Scientist: The target is an anti-sigma factor antagonist from Variovorax: MEISSQTEGTHVLVINLREDNLDASNVAEFKETVLALIQPYAHVVLDLTGVKFIDSSGLGAMILCLRQLNARQGDIRLCNLSVTVLALFELMRMNRVFNIHSSREAAVASFG

The starting minibinder is: NDEDELDDEEFEKLERLFDRLMRRVQARKKKKEEGEKEEEKEEEEEEDEELEREFDELIKLIKKLLSKGDKDKKKQ

A model of the two together, with the target as the first chain:
């Protein structure tokens, strides 16, 4: 599983998931890696460039990440959702749960 | 540890609900694309109402998970 991350400015962690999918085949590794990466941060951007499919376990893992950040007054915000993934999020009402932005820069700027 | 037990059960429930709703939404979309509507205007409306109720429950569960996240929930 390919995950990269970098800090933007001094306080926002940007995580890039370099996989075509987030589903049961890789979600356990996603959770372990991402939960460890976000520990010292409250503000996280998850860049979904290239991700074409997310299943129920993938959505659950994203909610877990959001819960962890909310517990310390933070947030995980999303960007660069493909047309297919964005349509799924809207059908599943996930656009009411996550802050979604059209670009990485917009997502980072949203933390002020 | 103790968070793992509560999170696993609650997140299993969440995953099952996601899975069920994803299947229903995809099946409904496929049905509408194929030979859709004709005789089922009432069935379509009932299905929409059921889906809406289930999504309300989904959102309630998610908000509950996001707002709590501690040991008070284990006191069952």
């Amino acid at each position: 599983m390919e995950i990269s991350s970098q800090t933007e400015g001094t306080h926002v962690l940007v995580i890039n998931l370099r996989e075509d999918n987030l589903d049961a085949s890789n979600v356990a590794e996603f959770k372990e890696t991402v939960l460890a990466l976000i520990q010292p941060y409250a503000h996280v951007v998850l860049d979904l460039t290239g991700v074409k499919f997310i299943d129920s376990s993938g959505l659950g893992a994203m909610i877990l990440c959001l819960r962890q950040l909310n517990a310390r007054q933070g947030d995980i915000r999303l960007c660069n959702l493909s047309v297919t993934v964005l349509a799924l999020f809207e059908l599943m009402r996930m656009n009411r749960v996550f802050n979604i932005h059209s670009s990485r820069e917009a997502a980072v700027a949203s933390f002020g | 540890n103790d968070e793992d037990e509560l999170d696993d059960e609650e997140f299993e429930k969440l995953e099952r609900l996601f899975d069920r709703l994803m299947r229903r939404v995809q099946a409904r979309k496929k049905k509408k694309e194929e030979g859709e509507k004709e005789e089922e205007k009432e069935e379509e409306e009932e299905e929409d109402e059921e889906l809406e109720r289930e999504f309300d429950e989904l959102i309630k569960l998610i908000k509950k998970l996001l707002s709590k996240g501690d040991k008070d929930k284990k006191k069952q």

Colleague: None of these binders has been made or tested, so all structures and binding effects are predictions.

Scientist: What does D7W+F11Y+M22W do?

Colleague: It is predicted to be very harmful. Binder Trp7 replaces a salt bridge to target Arg67 with packing, and Tyr11 leaves the target's Ile63, Leu64 and Arg67, hydrogen-bonding to its Ala61 backbone instead. Binder Trp22 reaches target Phe53 but loses Asp55, Ser56 and Leu59. The larger side chains may fit poorly together.

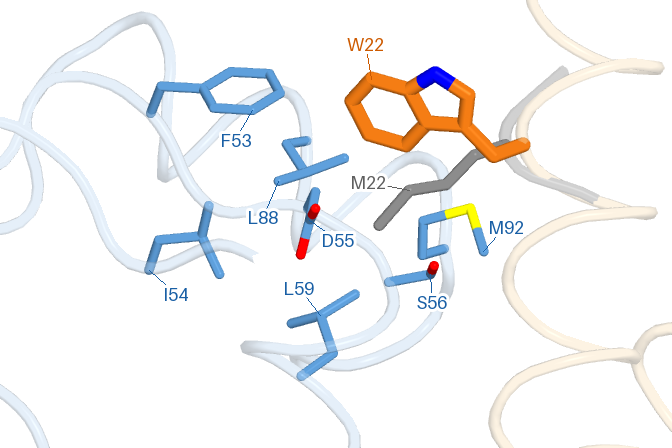
M22W near target Phe53, Leu88 and Met92, with the old side chain gray, the new one orange and target residues blue. Throughout, dashed lines are the polar contacts of just the one model drawn; the text goes by what most predictions agree on, which may be fewer bonds.

Scientist: And E15S+I59E+G69Q?

Colleague: Also very harmful in the prediction, with no reliable placement of the binder. In the parent sequence, Glu15 rests against target Ser57 and Ile59 against target Arg93. Losing that packing could matter, but no swap can be singled out.

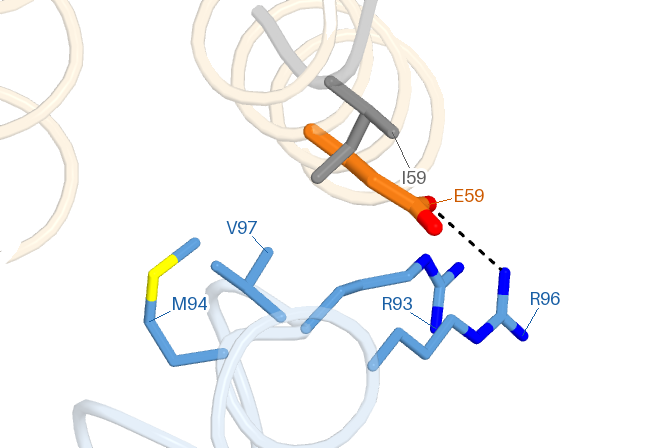
I59E with target Arg93, Met94, Arg96 and Val97.

Scientist: What about F18L+K29A+K30L?

Colleague: This variant is predicted to be harmless, and the parent sequence stays. The smaller Leu18 keeps target Ser56 and Leu59 but gives up Gly60, Ile63, Met92 and Met94, at surprisingly little cost. Binder positions 29 and 30 make no lasting contact.

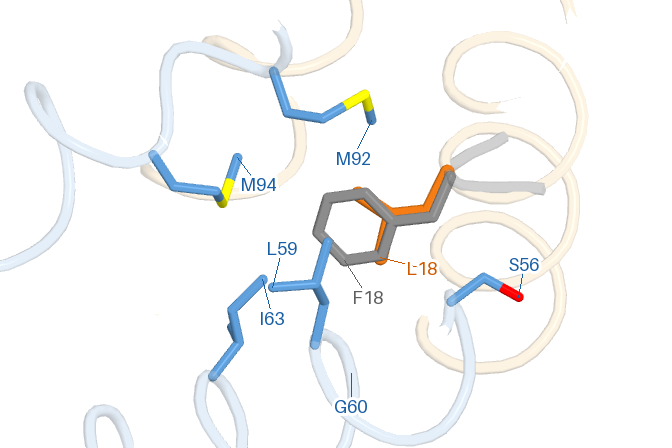
F18L with target Ser56, Leu59, Ile63 and Met92.

Scientist: How does D7A+V25A+F55L fare?

Colleague: It is expected to be harmless. The salt bridge from binder Asp7 to target Arg67 disappears, so it seems dispensable. Though smaller, Ala25 still meets target Leu91, and Leu55 still meets target Met92 and Arg93.

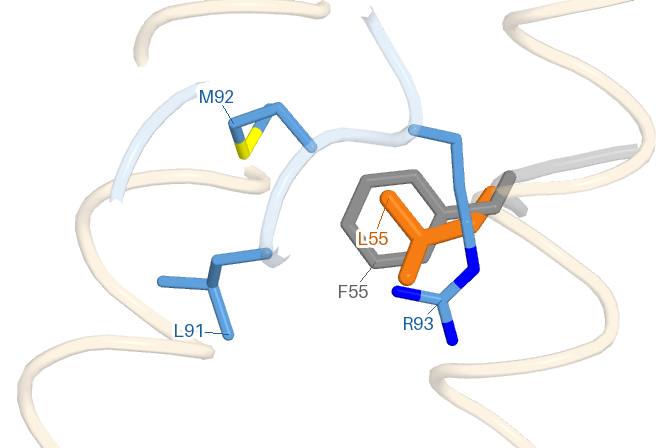
F55L with target Leu91, Met92 and Arg93.

Scientist: And F55L+D56E+D70P?

Colleague: That is predicted to be helpful, and becomes the parent sequence. Binder Glu56, a carbon longer than aspartate, forms a salt bridge with target Arg96, while Pro70 settles against target Ala71. Binder Leu55 keeps the phenylalanine's partners, and Val25 gains target Met92. The new contacts plausibly share the credit.

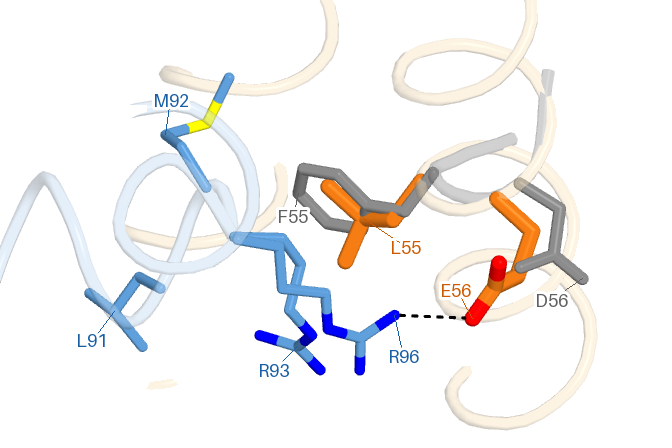
F55L+D56E with target Met92, Arg93 and Arg96.

Scientist: What does F18L+E52N+K73P do to that parent?

Colleague: The prediction is harmless. Binder Leu18 again covers less of the target, and Asn52 trades a salt bridge with target Arg93 for a hydrogen bond. Binder Pro73 stays off the interface.

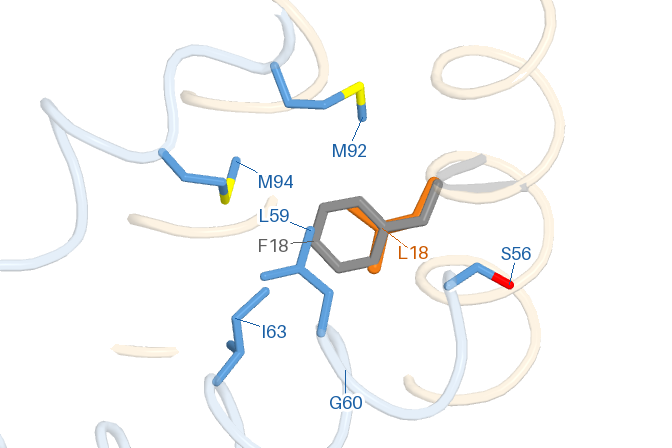
F18L beside target Ser56, Leu59 and Met94.

Scientist: How about K29R+E52D+L55M?

Colleague: It is predicted to be harmful. Binder Asp52 and Met55 keep their predecessors' partners, and Arg29 only grazes target Ala87 and Leu91. Binder Val25 loses target Met92, but otherwise the contacts explain little.

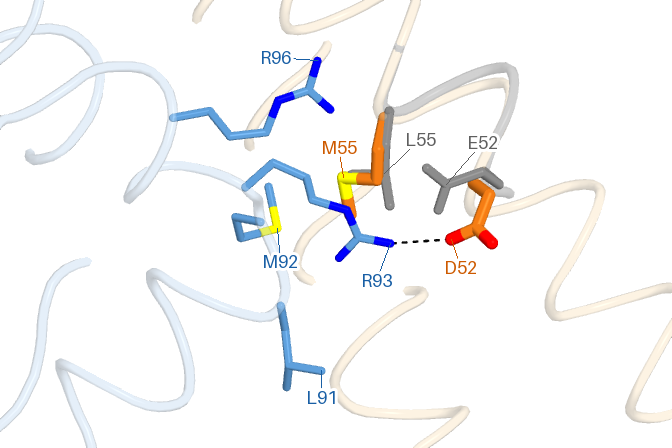
L55M+E52D with target Met92, Arg93 and Arg96.

Scientist: And M22L+E52D+G69P?

Colleague: Harmful, by prediction. Binder Leu22 loses target Ser56 and Glu15 loses target Ser57, although Pro69 gains a backbone hydrogen bond to target Arg67 and Asp52 keeps its salt bridge. A looser fit at those serines may be responsible.

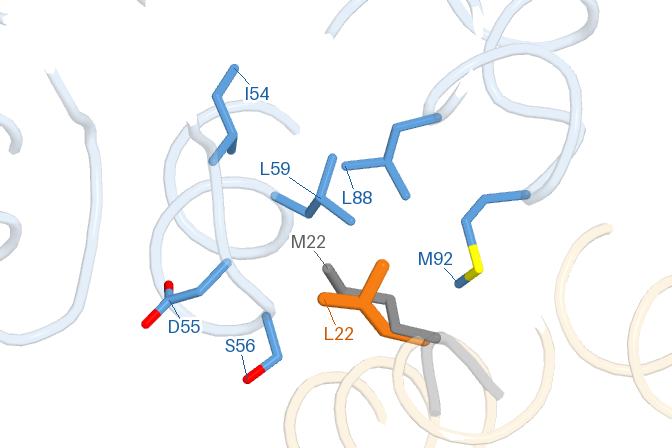
M22L with target Asp55, Ser56, Leu88 and Met92.

Scientist: What happens with M22R+K29L+L65K?

Colleague: It is predicted to be very harmful, and no dependable binding arrangement emerges. Binder Met22 lies against target Leu88 and Met92, greasy neighbours that probably suit a charge poorly. Binder Lys65 might also repel target Arg67, to which the original leucine makes a backbone hydrogen bond.

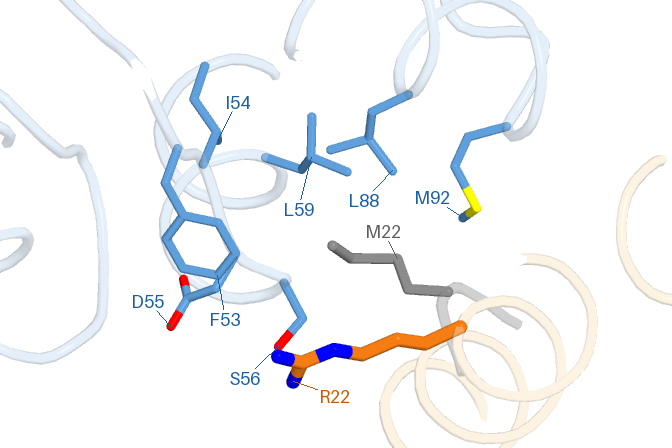
M22R laid onto the parent's pose, with target Leu59, Leu88 and Met92.

Scientist: And L14F+E15K+K71H?

Colleague: These swaps are predicted to be harmless. Binder Phe14 spreads from target Ile63 onto Leu59 and Gly60, while binder Phe18 lets go of Gly60 and Ile63, so one ring may substitute for the other. Binder Lys15 adds target Ser56, and binder His71 has no stable partner.

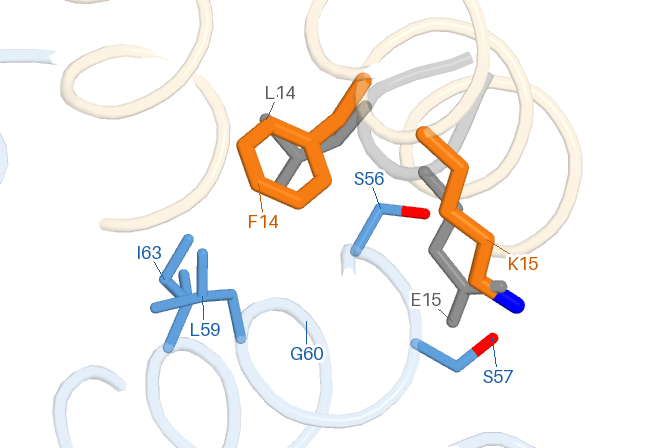
L14F+E15K with target Ser56, Ser57, Leu59 and Ile63.

Scientist: What about V25A+I59D+G69P?

Colleague: The predicted effect is harmful. Binder Ala25 loses target Met92, Asp59 loses target Arg93 despite their opposite charges, and Pro69 merely brushes target Arg67. Binder Phe18 also slips off target Gly60 and Ile63. Reduced nonpolar packing is a likely cause.

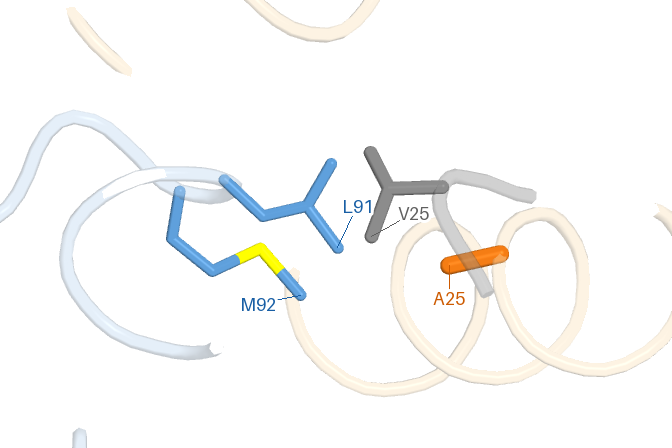
V25A with target Leu91 and Met92.

Scientist: How does M22I+E52D+S67A do?

Colleague: It is predicted to be harmless. Binder Ile22 drops target Asp55 but holds Ser56, Leu88 and Met92, keeping that largely hydrophobic patch covered. Binder Asp52 still pairs with target Arg93, and binder Ala67 makes no persistent contact.

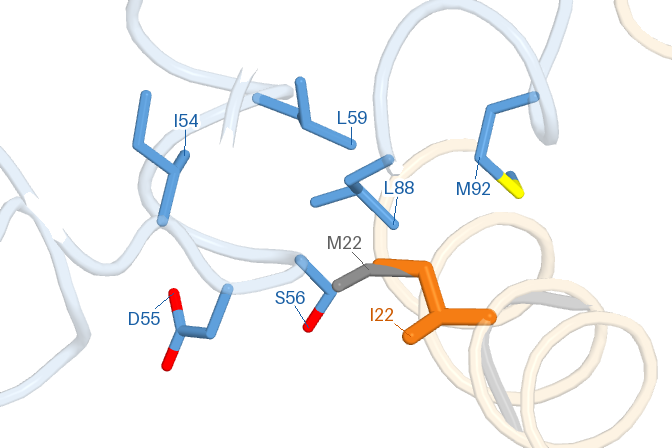
M22I with target Ser56, Leu88 and Met92.

Scientist: And F18L+L55I+L65M?

Colleague: Harmless again, as modelled. Binder Leu18 shrinks its footprint as before, and Ile55 retains target Met92 and Arg93. Binder Met65 loses the backbone hydrogen bond to target Arg67, while Lys63 gains a hydrogen bond to the target's Arg96 backbone, perhaps compensating.

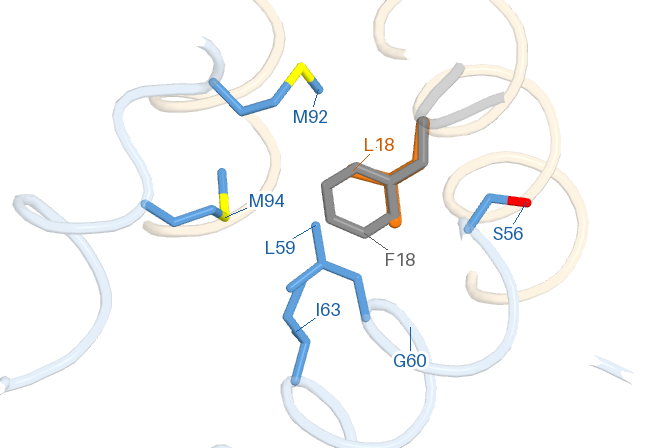
F18L with target Leu59, Gly60 and Ile63.

Scientist: What does D19A+R20Y+M22I do?

Colleague: It is predicted to be helpful, and all three swaps join the parent sequence. Binder Ile22 again holds target Ser56, Leu88 and Met92. Binder Ala19 only skims target Ser56, and Tyr20, like the arginine before it, stays off the target. The contacts don't explain the gain. Since M22I brings no benefit in its earlier combination, the other swaps may contribute, perhaps through alanine's preference for helices.

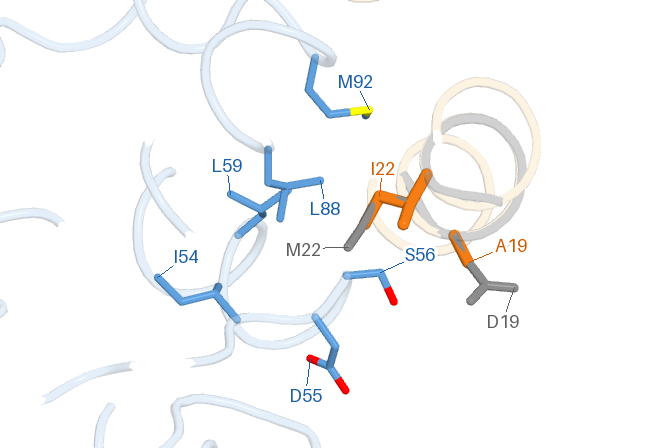
M22I+D19A with target Ser56, Leu88 and Met92.

Scientist: From there, V25A+K29A+E52D?

Colleague: That is expected to be harmful. Binder Ala25 hardly reaches target Leu91 and Met92, Ala29 remains peripheral, and Phe18 loses target Met92. Binder Asp52 bridges only to target Arg93, where glutamate also reaches Arg96. A new salt bridge from binder Glu56 to target Arg93 apparently cannot compensate.

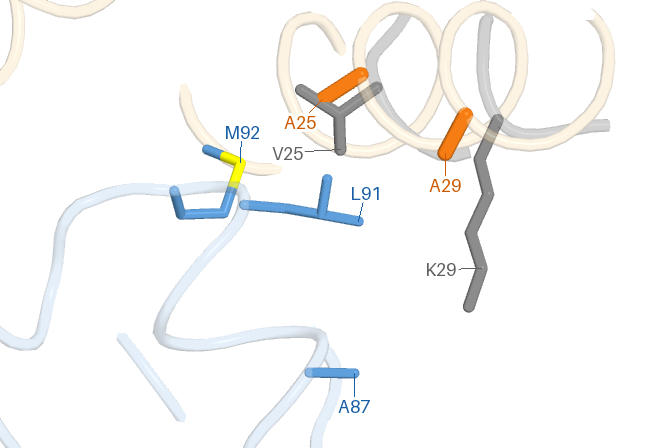
V25A+K29A with target Ala87, Leu91 and Met92.

Scientist: And F18L+E52D+K74N?

Colleague: The prediction is harmless. Binder Leu18 keeps only target Ser56 and Leu59, Asn74 has no stable partner, and Pro70 gains target Gln68. Binder Asp52 again loses target Arg96, suggesting that this loss alone doesn't explain the previous variant.

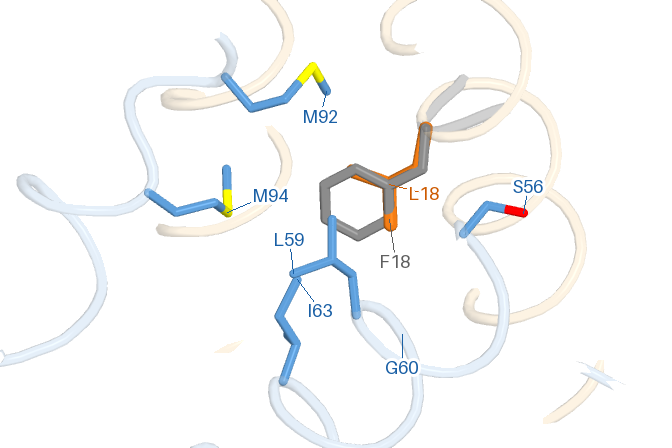
F18L with target Ser56, Leu59 and Met92.

Scientist: What about E15N+F18W+E52D?

Colleague: It is predicted to be harmful. Binder Trp18 gains target Leu88 but leaves Gly60 and Ile63, Asn15 moves from target Ser57 to Ser56, and Asp52 loses target Arg96. Binder Leu14 and Ile22 also lose target Ile63 and Ser56 respectively, so the bigger ring may displace its neighbours.

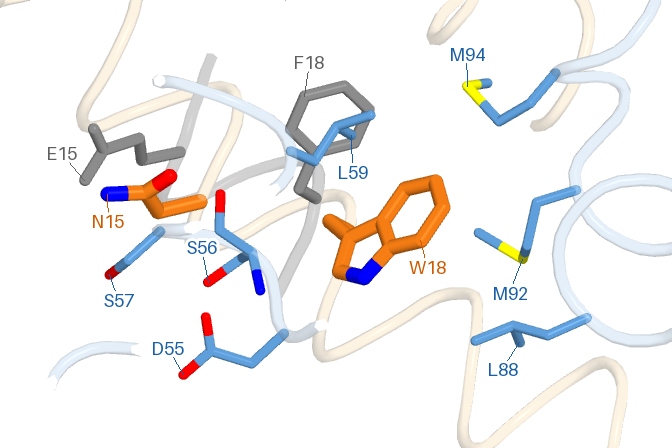
F18W+E15N with target Ser56, Ser57, Leu88 and Met92.

Scientist: How does I22S+Q26P+L58A fare?

Colleague: Very harmful, according to the prediction. Small, polar Ser22 gives up target Ser56 and Leu88 and scarcely reaches Met92. Binder positions 26 and 58 lose their faint contacts, and proline may also distort the first helix.

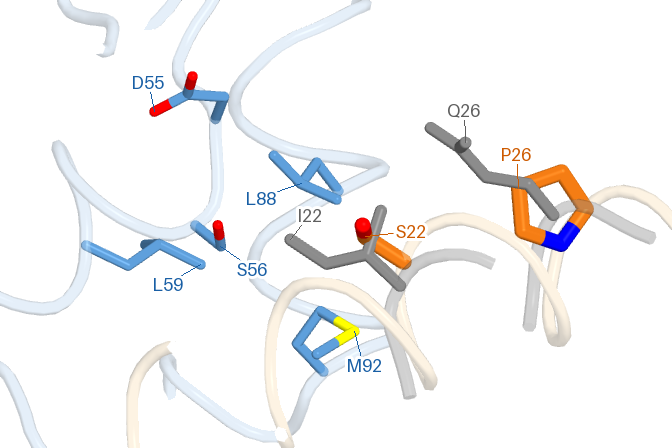
I22S+Q26P with target Ser56, Leu88 and Met92.

Scientist: And L14N+E52Q+L55I?

Colleague: This is also predicted to be very harmful. Binder Asn14 leaves target Ile63, Phe11 loses target Ile63 and Arg67, and Phe18 loses target Met92. Binder Gln52 exchanges its salt bridges for a hydrogen bond to target Arg93, while Ile55 keeps its packing. Earlier variants tolerate L55I and a neutral residue at binder position 52, so L14N is the likeliest cause.

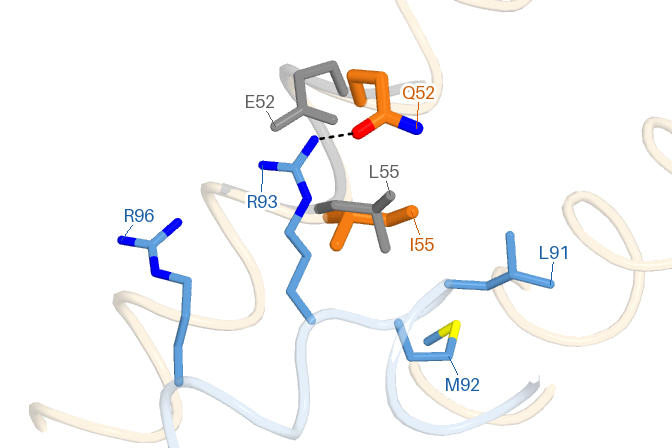
L55I+E52Q with target Met92, Arg93 and Arg96.

Scientist: Which design is best overall?

Colleague: The one carrying D19A+R20Y+M22I+F55L+D56E+D70P, which has a confidently modelled interface and is predicted to improve on the start: NDEDELDDEEFEKLERLFAYLIRRVQARKKKKEEGEKEEEKEEEEEEDEELERELEELIKLIKKLLSKGPKDKKKQ

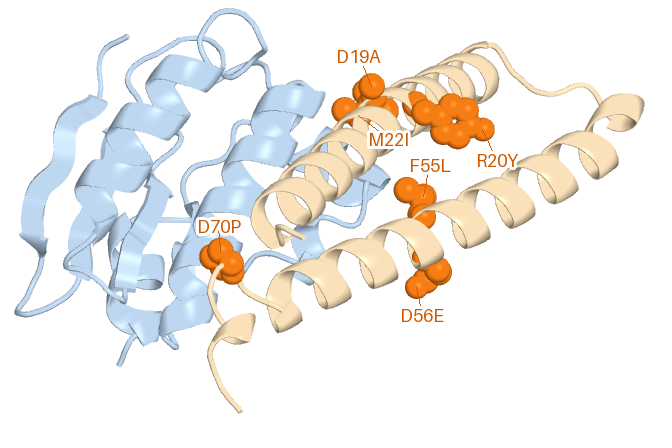
The final complex, with the target pale blue, the binder pale orange and side chains that differ from the start as orange spheres.

Scientist: So what does this target want from a binder?

Colleague: The predictions favor a hydrophobic face spanning two helices. Binder Phe11, Leu14, Phe18 and Ile62 gather around target Ile63, while binder Leu21, Ile22, Val25 and Leu55 cover the region of target Leu88, Leu91 and Met92. At the edges, binder Glu52 and Glu56 offer negative charge to the target's Arg93 and Arg96 pair, and binder Ile59 and Leu66 lie against target Arg93 and Arg67 respectively.

On the binder, they favor leucine or phenylalanine at 14 and 18, isoleucine or methionine at 22, and valine at 25, where alanine is tolerated only in an early variant. They argue against a polar residue at 14 or 22, tryptophan at 18 or 22, an acid at 59, and proline within the first helix. Because the swaps all come in combinations, each of these preferences is an inference.